Interviewer: The target is Group-specific protein, or possibly one domain of it: MIKKHEIYKKDNWNMMTIEVQGKYIVLREISDQWGEETHTFLSRPALMHWANNRFPKVEFQNNEEEWHQLMAAFKEV

The starting binder is a nanobody: QLQLVESGGGLVQAGGSMRLSCAASRNVRDFLFGWHRQAPGKQRELVAKIDGDRTTYADSVKGRFTISRDNTKNTVYLQMNSLKVEDTAVYYCAAIDLSEYRFYWGQGTQVTVSS

Computed backbone of the complex, before any changes:
Amino acid sequence: MIKKHEIYKKDNWNMMTIEVQGKYIVLREISDQWGEETHTFLSRPALMHWANNRFPKVEFQNNEEEWHQLMAAFKEV
Amino acid sequence: QLQLVESGGGLVQAGGSMRLSCAASRNVRDFLFGWHRQAPGKQRELVAKIDGDRTTYADSVKGRFTISRDNTKNTVYLQMNSLKVEDTAVYYCAAIDLSEYRFYWGQGTQVTVSS
């Protein structure tokens, strides 16, 4: 059974999940504005690089706890 | 997997009405549904979504379009009234499987509103 990791879930139409499929890490982001985008990574460093670009720490100045919770979710994958 | 097949599109004069249907290939009781559309040269946009008894509409269609579902027929509908030329687009049925966190698109159906 493939484990699914929930990175965030604003609601049932807006969420980000990651699943590990063998050596592939598959990230899906769902939005009610544009549907689904899927990203595949071959390594955790590649995933973390993407995550830092998607969620730049500088944009969380007034919400650093949220940023740390997001990064912790990525690291548990 | 889930297949979604839209039908009901076509040519209609401005001010007219049209109903789109979306048939799902299996039982979808625990799924969420929506309609999106993509006009030529534009990005795809949400039109309507239904989550249980709750419905949500884009401002551009509010009061004119109605989304509904019939779980006994595994079918979702979009009733479109007071159609405008600006409503011309390919309309896509969309569904989310909440147990698997998977998003599904239909193939799309063309709606053309002429003045």

Where do they meet?

Designer: On target strands and loops around W13, which binder L32, K49, I96 and F103 surround. Binder H36, L46 and K49 engage target D32, while CDR3 also reaches target K4, M15, T17, R28 and E36. Every structure and binding outcome here is computed from a model, with nothing measured. Numbering runs sequentially along each chain, without an antibody scheme.

Interviewer: The first step changes the binder by G34->P/Y101->G/F103->V. What happens?

Designer: G34 in CDR1 grazes target W13. In CDR3, Y101 lies against target M15 and T17, and F103 against W13, I30, G35 and E36. The variant is predicted to bind worse, with no reliable placement. Stripping two aromatic rings probably costs packing, though proline could also distort the backbone.

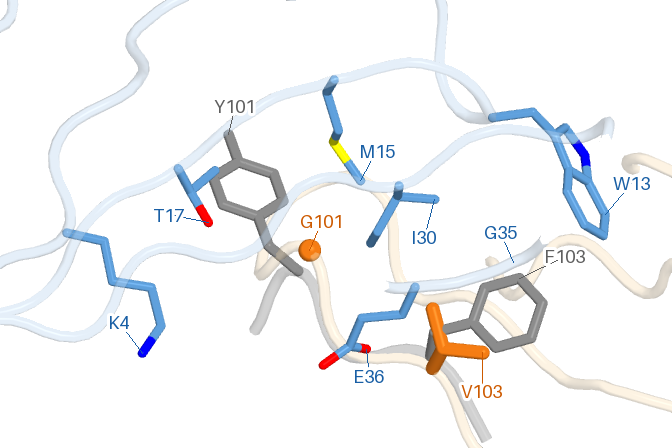
F103->V and Y101->G are overlaid on the parent pose near target W13, M15 and I30, with old side chains gray, new ones orange and target residues blue. These views use one predicted model apiece and draw its polar contacts as dashes; the description keeps to bonds found in a majority of the models.

Interviewer: What about K49->F/I96->W/F103->N?

Designer: All three original residues touch target W13, and K49 in CDR2 forms a salt bridge with target D32. Predicted binding is worse, and the pose is uncertain. Losing the charge pair, crowding W13 or removing the ring at 103 could each contribute.

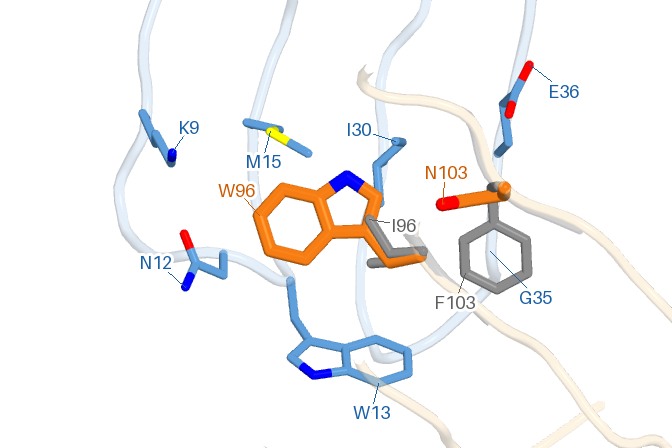
F103->N and I96->W are overlaid on the parent pose beside target W13, M15 and I30.

Interviewer: And K49->V/R102->N/F103->K?

Designer: Besides K49 and F103, this replaces R102 in CDR3, which rests against the similarly charged target R28. It is predicted to bind worse, without a dependable pose. Any relief from repulsion may be outweighed by losses around target W13 and D32.

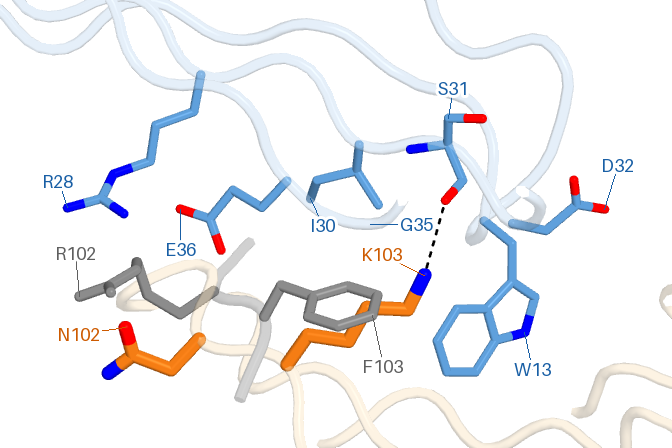
F103->K and R102->N appear with target W13, R28 and E36.

Interviewer: How does F33->W/L98->T/F103->S fare?

Designer: F33 in CDR1 brushes target W13, L98 in CDR3 contacts target N12, and F103 spans target W13 and I30. The prediction is worse binding. No clear pose emerges, but small polar side chains plausibly cover this surface less well than leucine and phenylalanine.

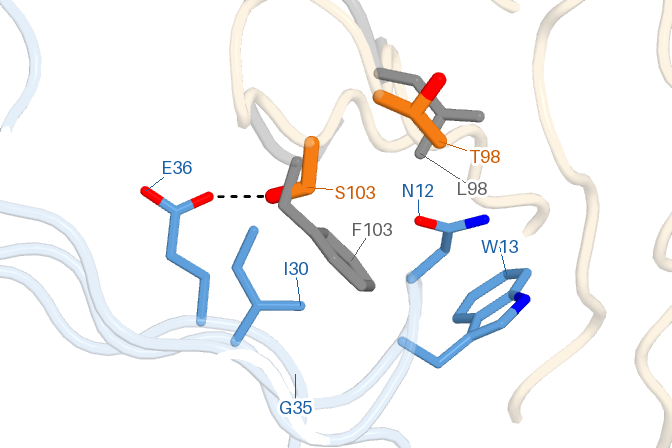
F103->S and L98->T are shown near target N12, W13 and I30.

Interviewer: What does L32->F/G34->I/R102->W do?

Designer: L32 in CDR1 touches target N12 and W13, G34 skims W13, and R102 meets target R28. This variant is predicted to bind worse and cannot be placed reliably. Every replacement adds bulk, so crowding is a reasonable guess.

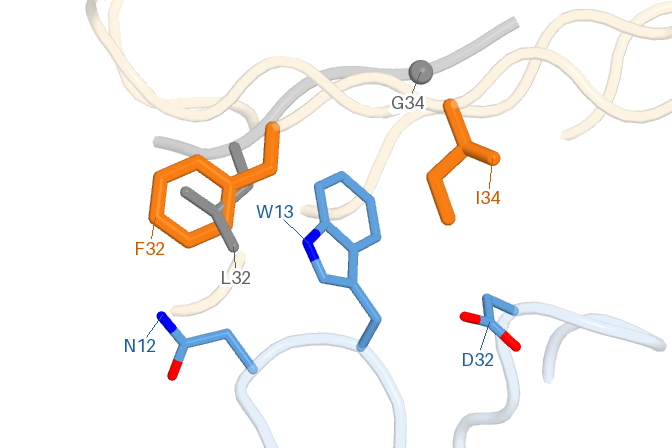
L32->F and G34->I appear beside target N12, W13 and D32.

Interviewer: And F33->L alone?

Designer: F33 makes only marginal contact with target W13, yet the variant is predicted to bind worse. Its pose is unresolved, and the contacts do not explain the result.

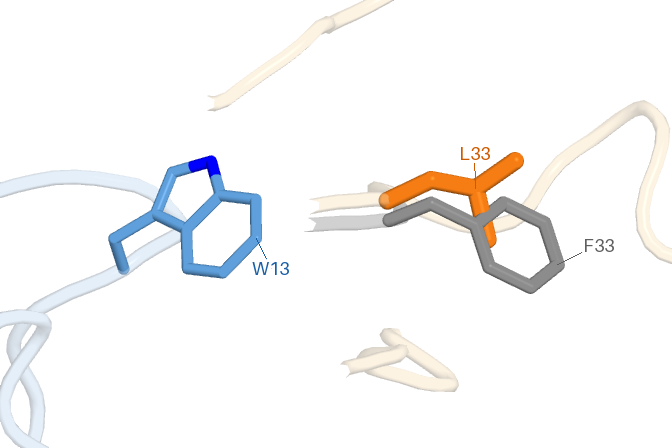
F33->L is shown with target W13.

Interviewer: What comes of G34->A/F103->E?

Designer: G34 sits at the edge of target W13, while F103 lies against W13, I30, G35 and E36. Binding is predicted to be worse, with no settled pose. Glutamate probably suits neither the hydrophobic surface nor the acidic E36, although its effect cannot be separated from alanine's.

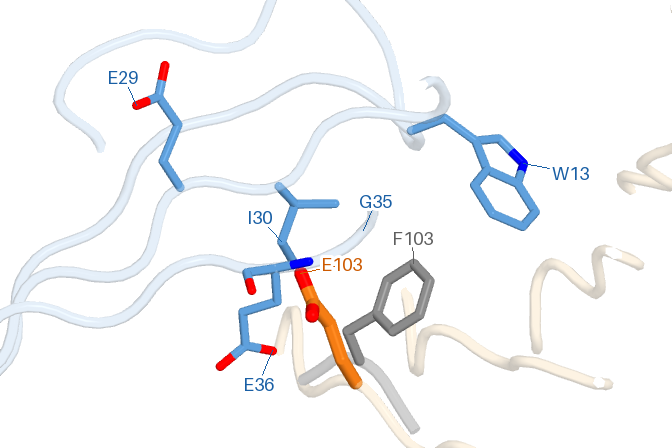
F103->E is overlaid on the parent pose near target W13, I30 and E36.

Interviewer: How about K49->L/Y101->S?

Designer: K49 contacts target W13 and D32, and Y101 covers target M15 and T17. The pair is predicted to bind worse, so the starting design remains the parent sequence. There is no trustworthy pose, but leucine cannot form a salt bridge and serine has little reach, either of which may matter.

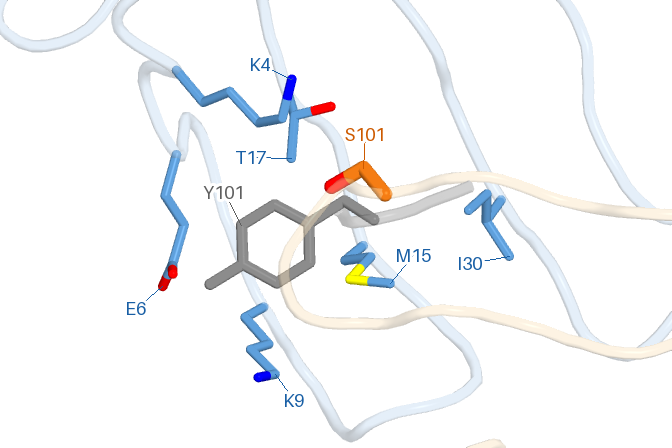
Y101->S is overlaid on the parent pose by target M15 and T17.

Interviewer: What happens with L32->A/Y101->E?

Designer: L32 touches target N12 and W13, and Y101 touches target M15 and T17. This variant is predicted to bind far better and becomes the parent sequence. A32 retains the W13 contact. E101 keeps M15 and forms salt bridges with target K4 and K9, despite the nearby negative charge of target E6. Those bridges may drive the gain, but a smaller residue at 32 could also ease the fit.

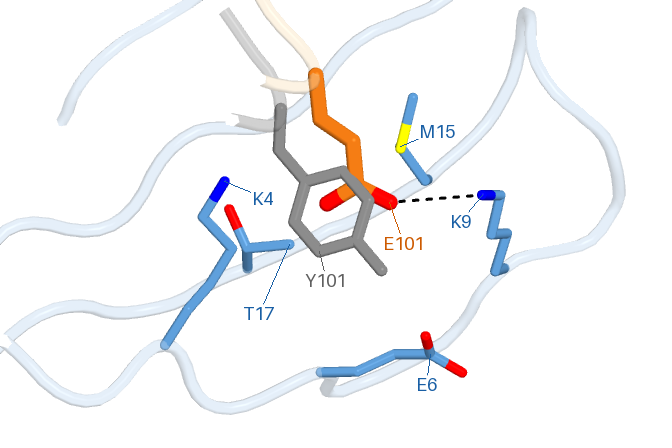
Y101->E appears among target K4, E6, K9 and M15.

Interviewer: And the step I96->V?

Designer: I96 in CDR3 rests against target W13. Valine is predicted to bind better and is carried forward. It keeps that contact while being one carbon smaller, perhaps letting the tryptophan settle more comfortably, though the contacts alone give no explanation.

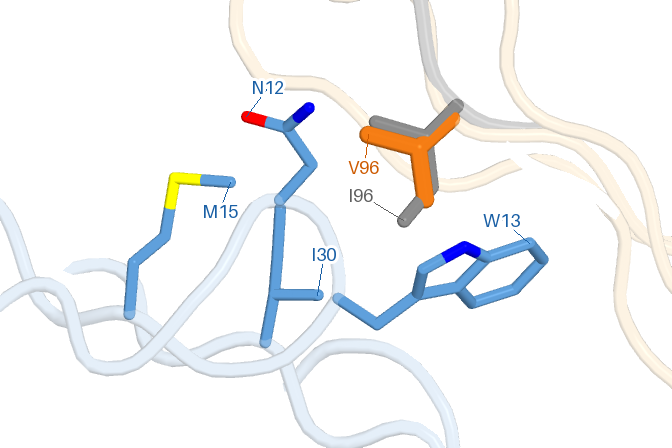
I96->V is shown near target W13, M15 and I30.

Interviewer: What about F103->L?

Designer: F103 contacts target W13, I30, G35 and E36, with a backbone hydrogen bond to E36. Leucine is predicted to bind worse. It keeps all of these except I30. Elsewhere, binder H36 gains contact with target W13 and K49 bridges to target D11, while binder A32 loses W13 and W105 loses target G35. Hydrophobicity alone seems insufficient, and the ring's shape and reach probably matter.

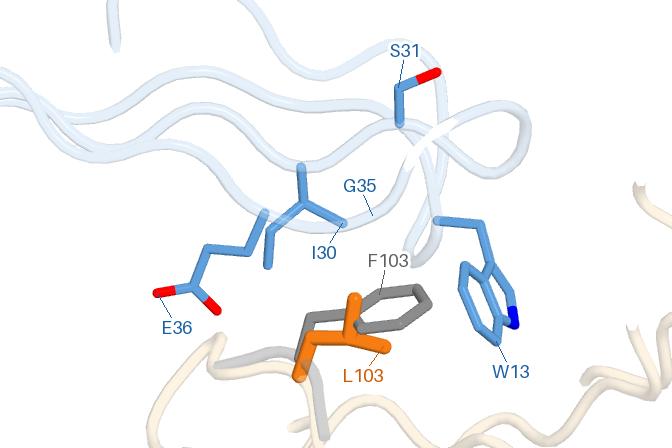
F103->L appears with target W13, I30, G35 and E36.

Interviewer: How does G34->D/R102->N turn out?

Designer: G34 grazes target W13, and R102, still beside target R28, now has a salt bridge to target E36. Predicted binding is far worse, with no credible pose. Asparagine gives up that charge pair, and aspartate may force a charge into a tight space.

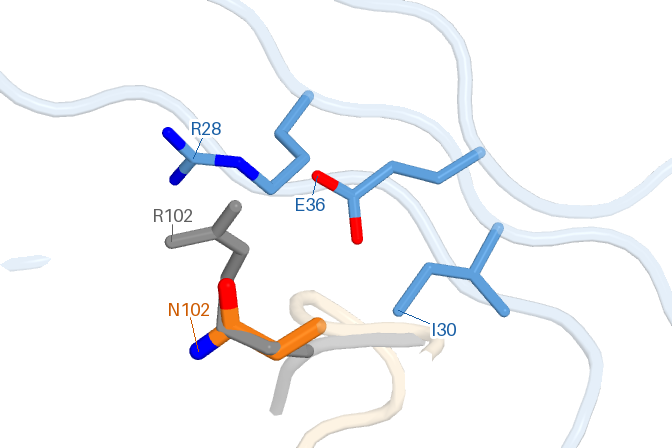
R102->N is overlaid on the parent pose near target R28, I30 and E36.

Interviewer: And A32->V/R102->H/F103->W?

Designer: A32 and F103 both touch target W13, and R102 pairs with target E36. The combination is predicted to bind far worse, and its placement is uncertain. Larger side chains may crowd W13, while mostly neutral histidine would be a weak substitute in the salt bridge.

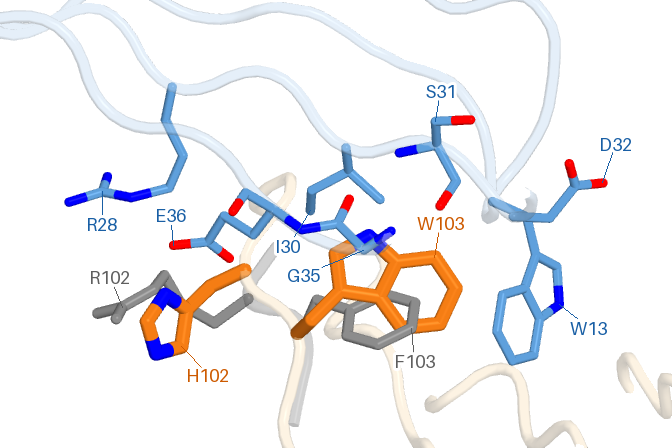
F103->W and R102->H are overlaid on the parent pose beside target W13, R28 and E36.

Interviewer: What does F103->N do by itself?

Designer: It removes the ring lying against target W13 and I30, and the design is predicted to bind far worse. No reliable pose remains. This step isolates position 103, suggesting that a short polar amide cannot supply the packing needed there.

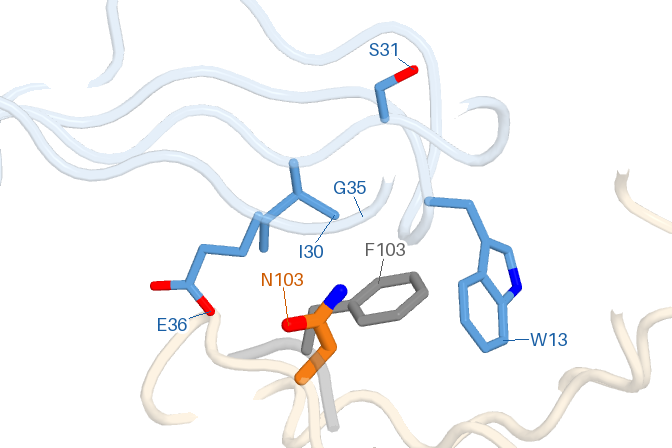
F103->N is shown with target W13, I30, G35 and E36.

Interviewer: What follows from K49->D/D51->P/L98->V?

Designer: K49 touches target W13 and pairs with target D32. D51 in CDR2 hydrogen bonds to target N12, which L98 also contacts. The prediction is far worse binding, without a clear pose. Aspartate at 49 would probably repel D32, though disturbing the contacts with N12 could hurt too.

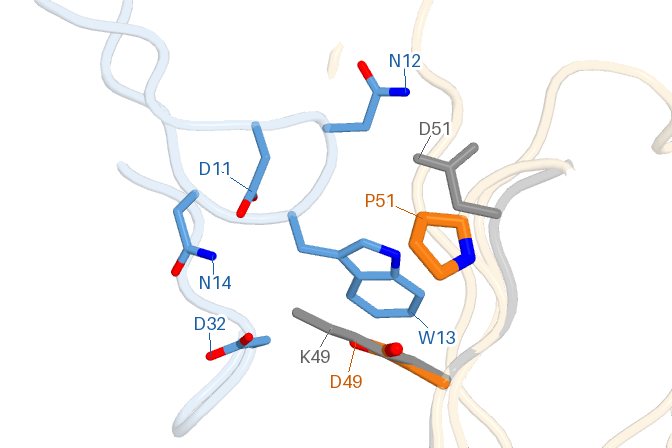
K49->D and D51->P are overlaid on the parent pose near target N12, W13 and D32.

Interviewer: And D51->I alone?

Designer: D51 both rests against target N12 and hydrogen bonds to it. Isoleucine is predicted to bind far worse, leaving the pose unresolved. Its side chain cannot accept a hydrogen bond, so this spot probably favors a compact polar residue.

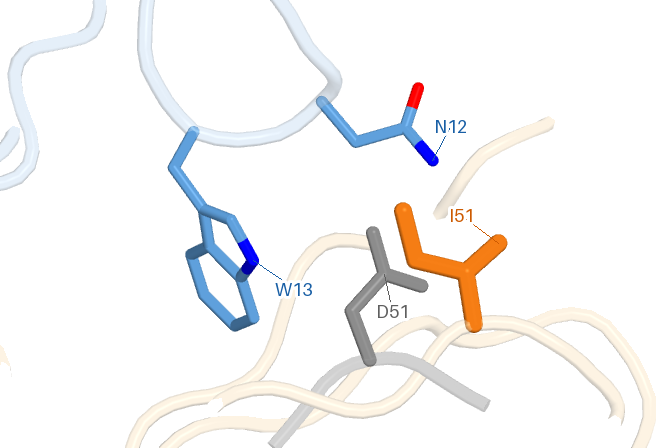
D51->I appears beside target N12 and W13.

Interviewer: How about F33->L/S99->I/E101->R?

Designer: F33 brushes target W13, S99 in CDR3 has no consistent contact, and E101 bridges to target K4 and K9 while touching M15. The variant is predicted to bind better and becomes the parent sequence. R101 pairs with target E6 and covers M15 and T17, although it sits near the positive K9. Binder E100 trades a backbone hydrogen bond to target K4 for a salt bridge. L33 only skims W13, as I99 does K4.

The mixed charges on this patch plausibly offer partners for either sign at 101. No single replacement earns the credit, and F33->L was unfavorable alone in the starting design.

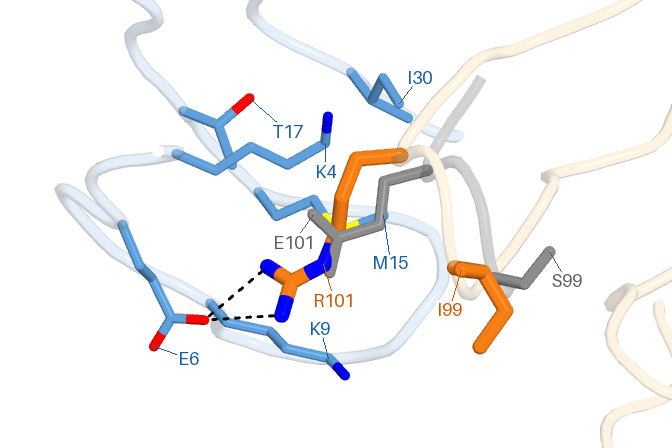
E101->R and S99->I are shown among target K4, E6, K9, M15 and T17.

Interviewer: What happens with V28->I/L98->I/R101->E?

Designer: Binder V28 in CDR1 has no lasting target contact, L98 touches target N12, and R101 engages target E6, M15 and T17. This is predicted to bind about the same, so the parent sequence stays. I28 remains out of contact and I98 keeps N12. E101 regains the bridges to target K4 and K9 and keeps M15, but loses T17 and lies near E6. Binder E100 returns to its backbone hydrogen bond with K4, and F103 adds packing against target E36. The two charge arrangements may be comparable, though the other replacements could mask a difference.

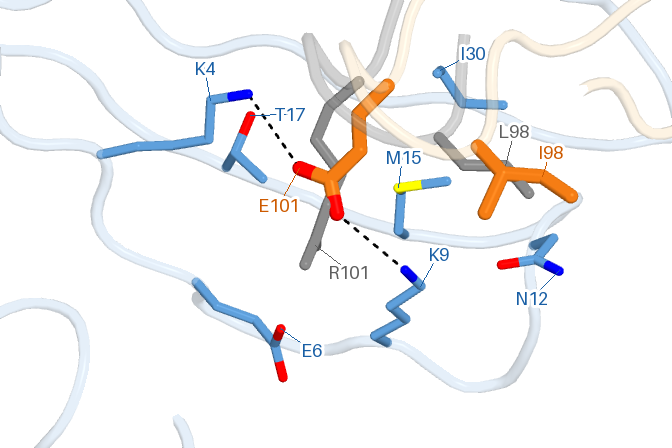
R101->E and L98->I appear with target K4, E6, K9, N12 and M15.

Interviewer: Which design is best overall?

Designer: The one carrying L32->A/F33->L/I96->V/S99->I/Y101->R. It is predicted to bind far better than the start, with moderate confidence in its modelled interface. Its sequence is: QLQLVESGGGLVQAGGSMRLSCAASRNVRDFALGWHRQAPGKQRELVAKIDGDRTTYADSVKGRFTISRDNTKNTVYLQMNSLKVEDTAVYYCAAVDLIERRFYWGQGTQVTVSS

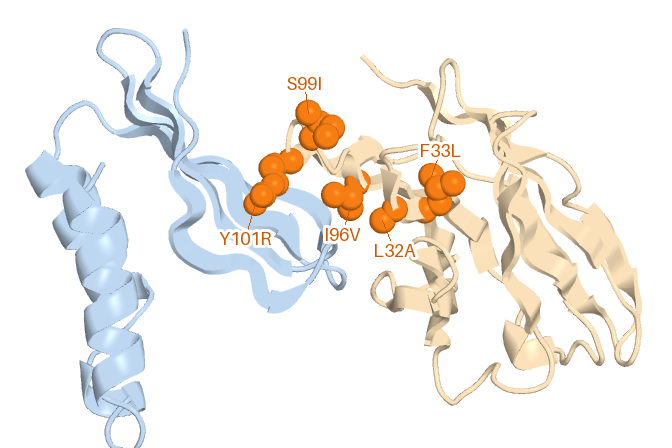
The whole final complex shows the target in pale blue and the binder in pale orange, with side chains that differ from the start as orange spheres.

Interviewer: What does this target want from a binder?

Designer: The predictions favor close packing around target W13 and I30, supplied by binder F103 and the small hydrophobic A32, A94 and V96. Phenylalanine at 103 beats both leucine and asparagine in direct comparisons, and valine beats isoleucine at 96.

Around that core, they favor matched polar partners: binder K49 for target D32, R102 for target E36, E100 for target K4, and D51 for a hydrogen bond to target N12 or, in the final model, W13. Of these, only D51 is tested alone. Position 101 appears to suit a charged side chain that also reaches target M15, whether glutamate facing the lysines or arginine facing E6.

They argue against replacing F103 or making D51 hydrophobic. Replacing G34, removing the positive charge at 49 or 102, and adding bulk around target W13 also look unfavorable, although that evidence comes from combined replacements.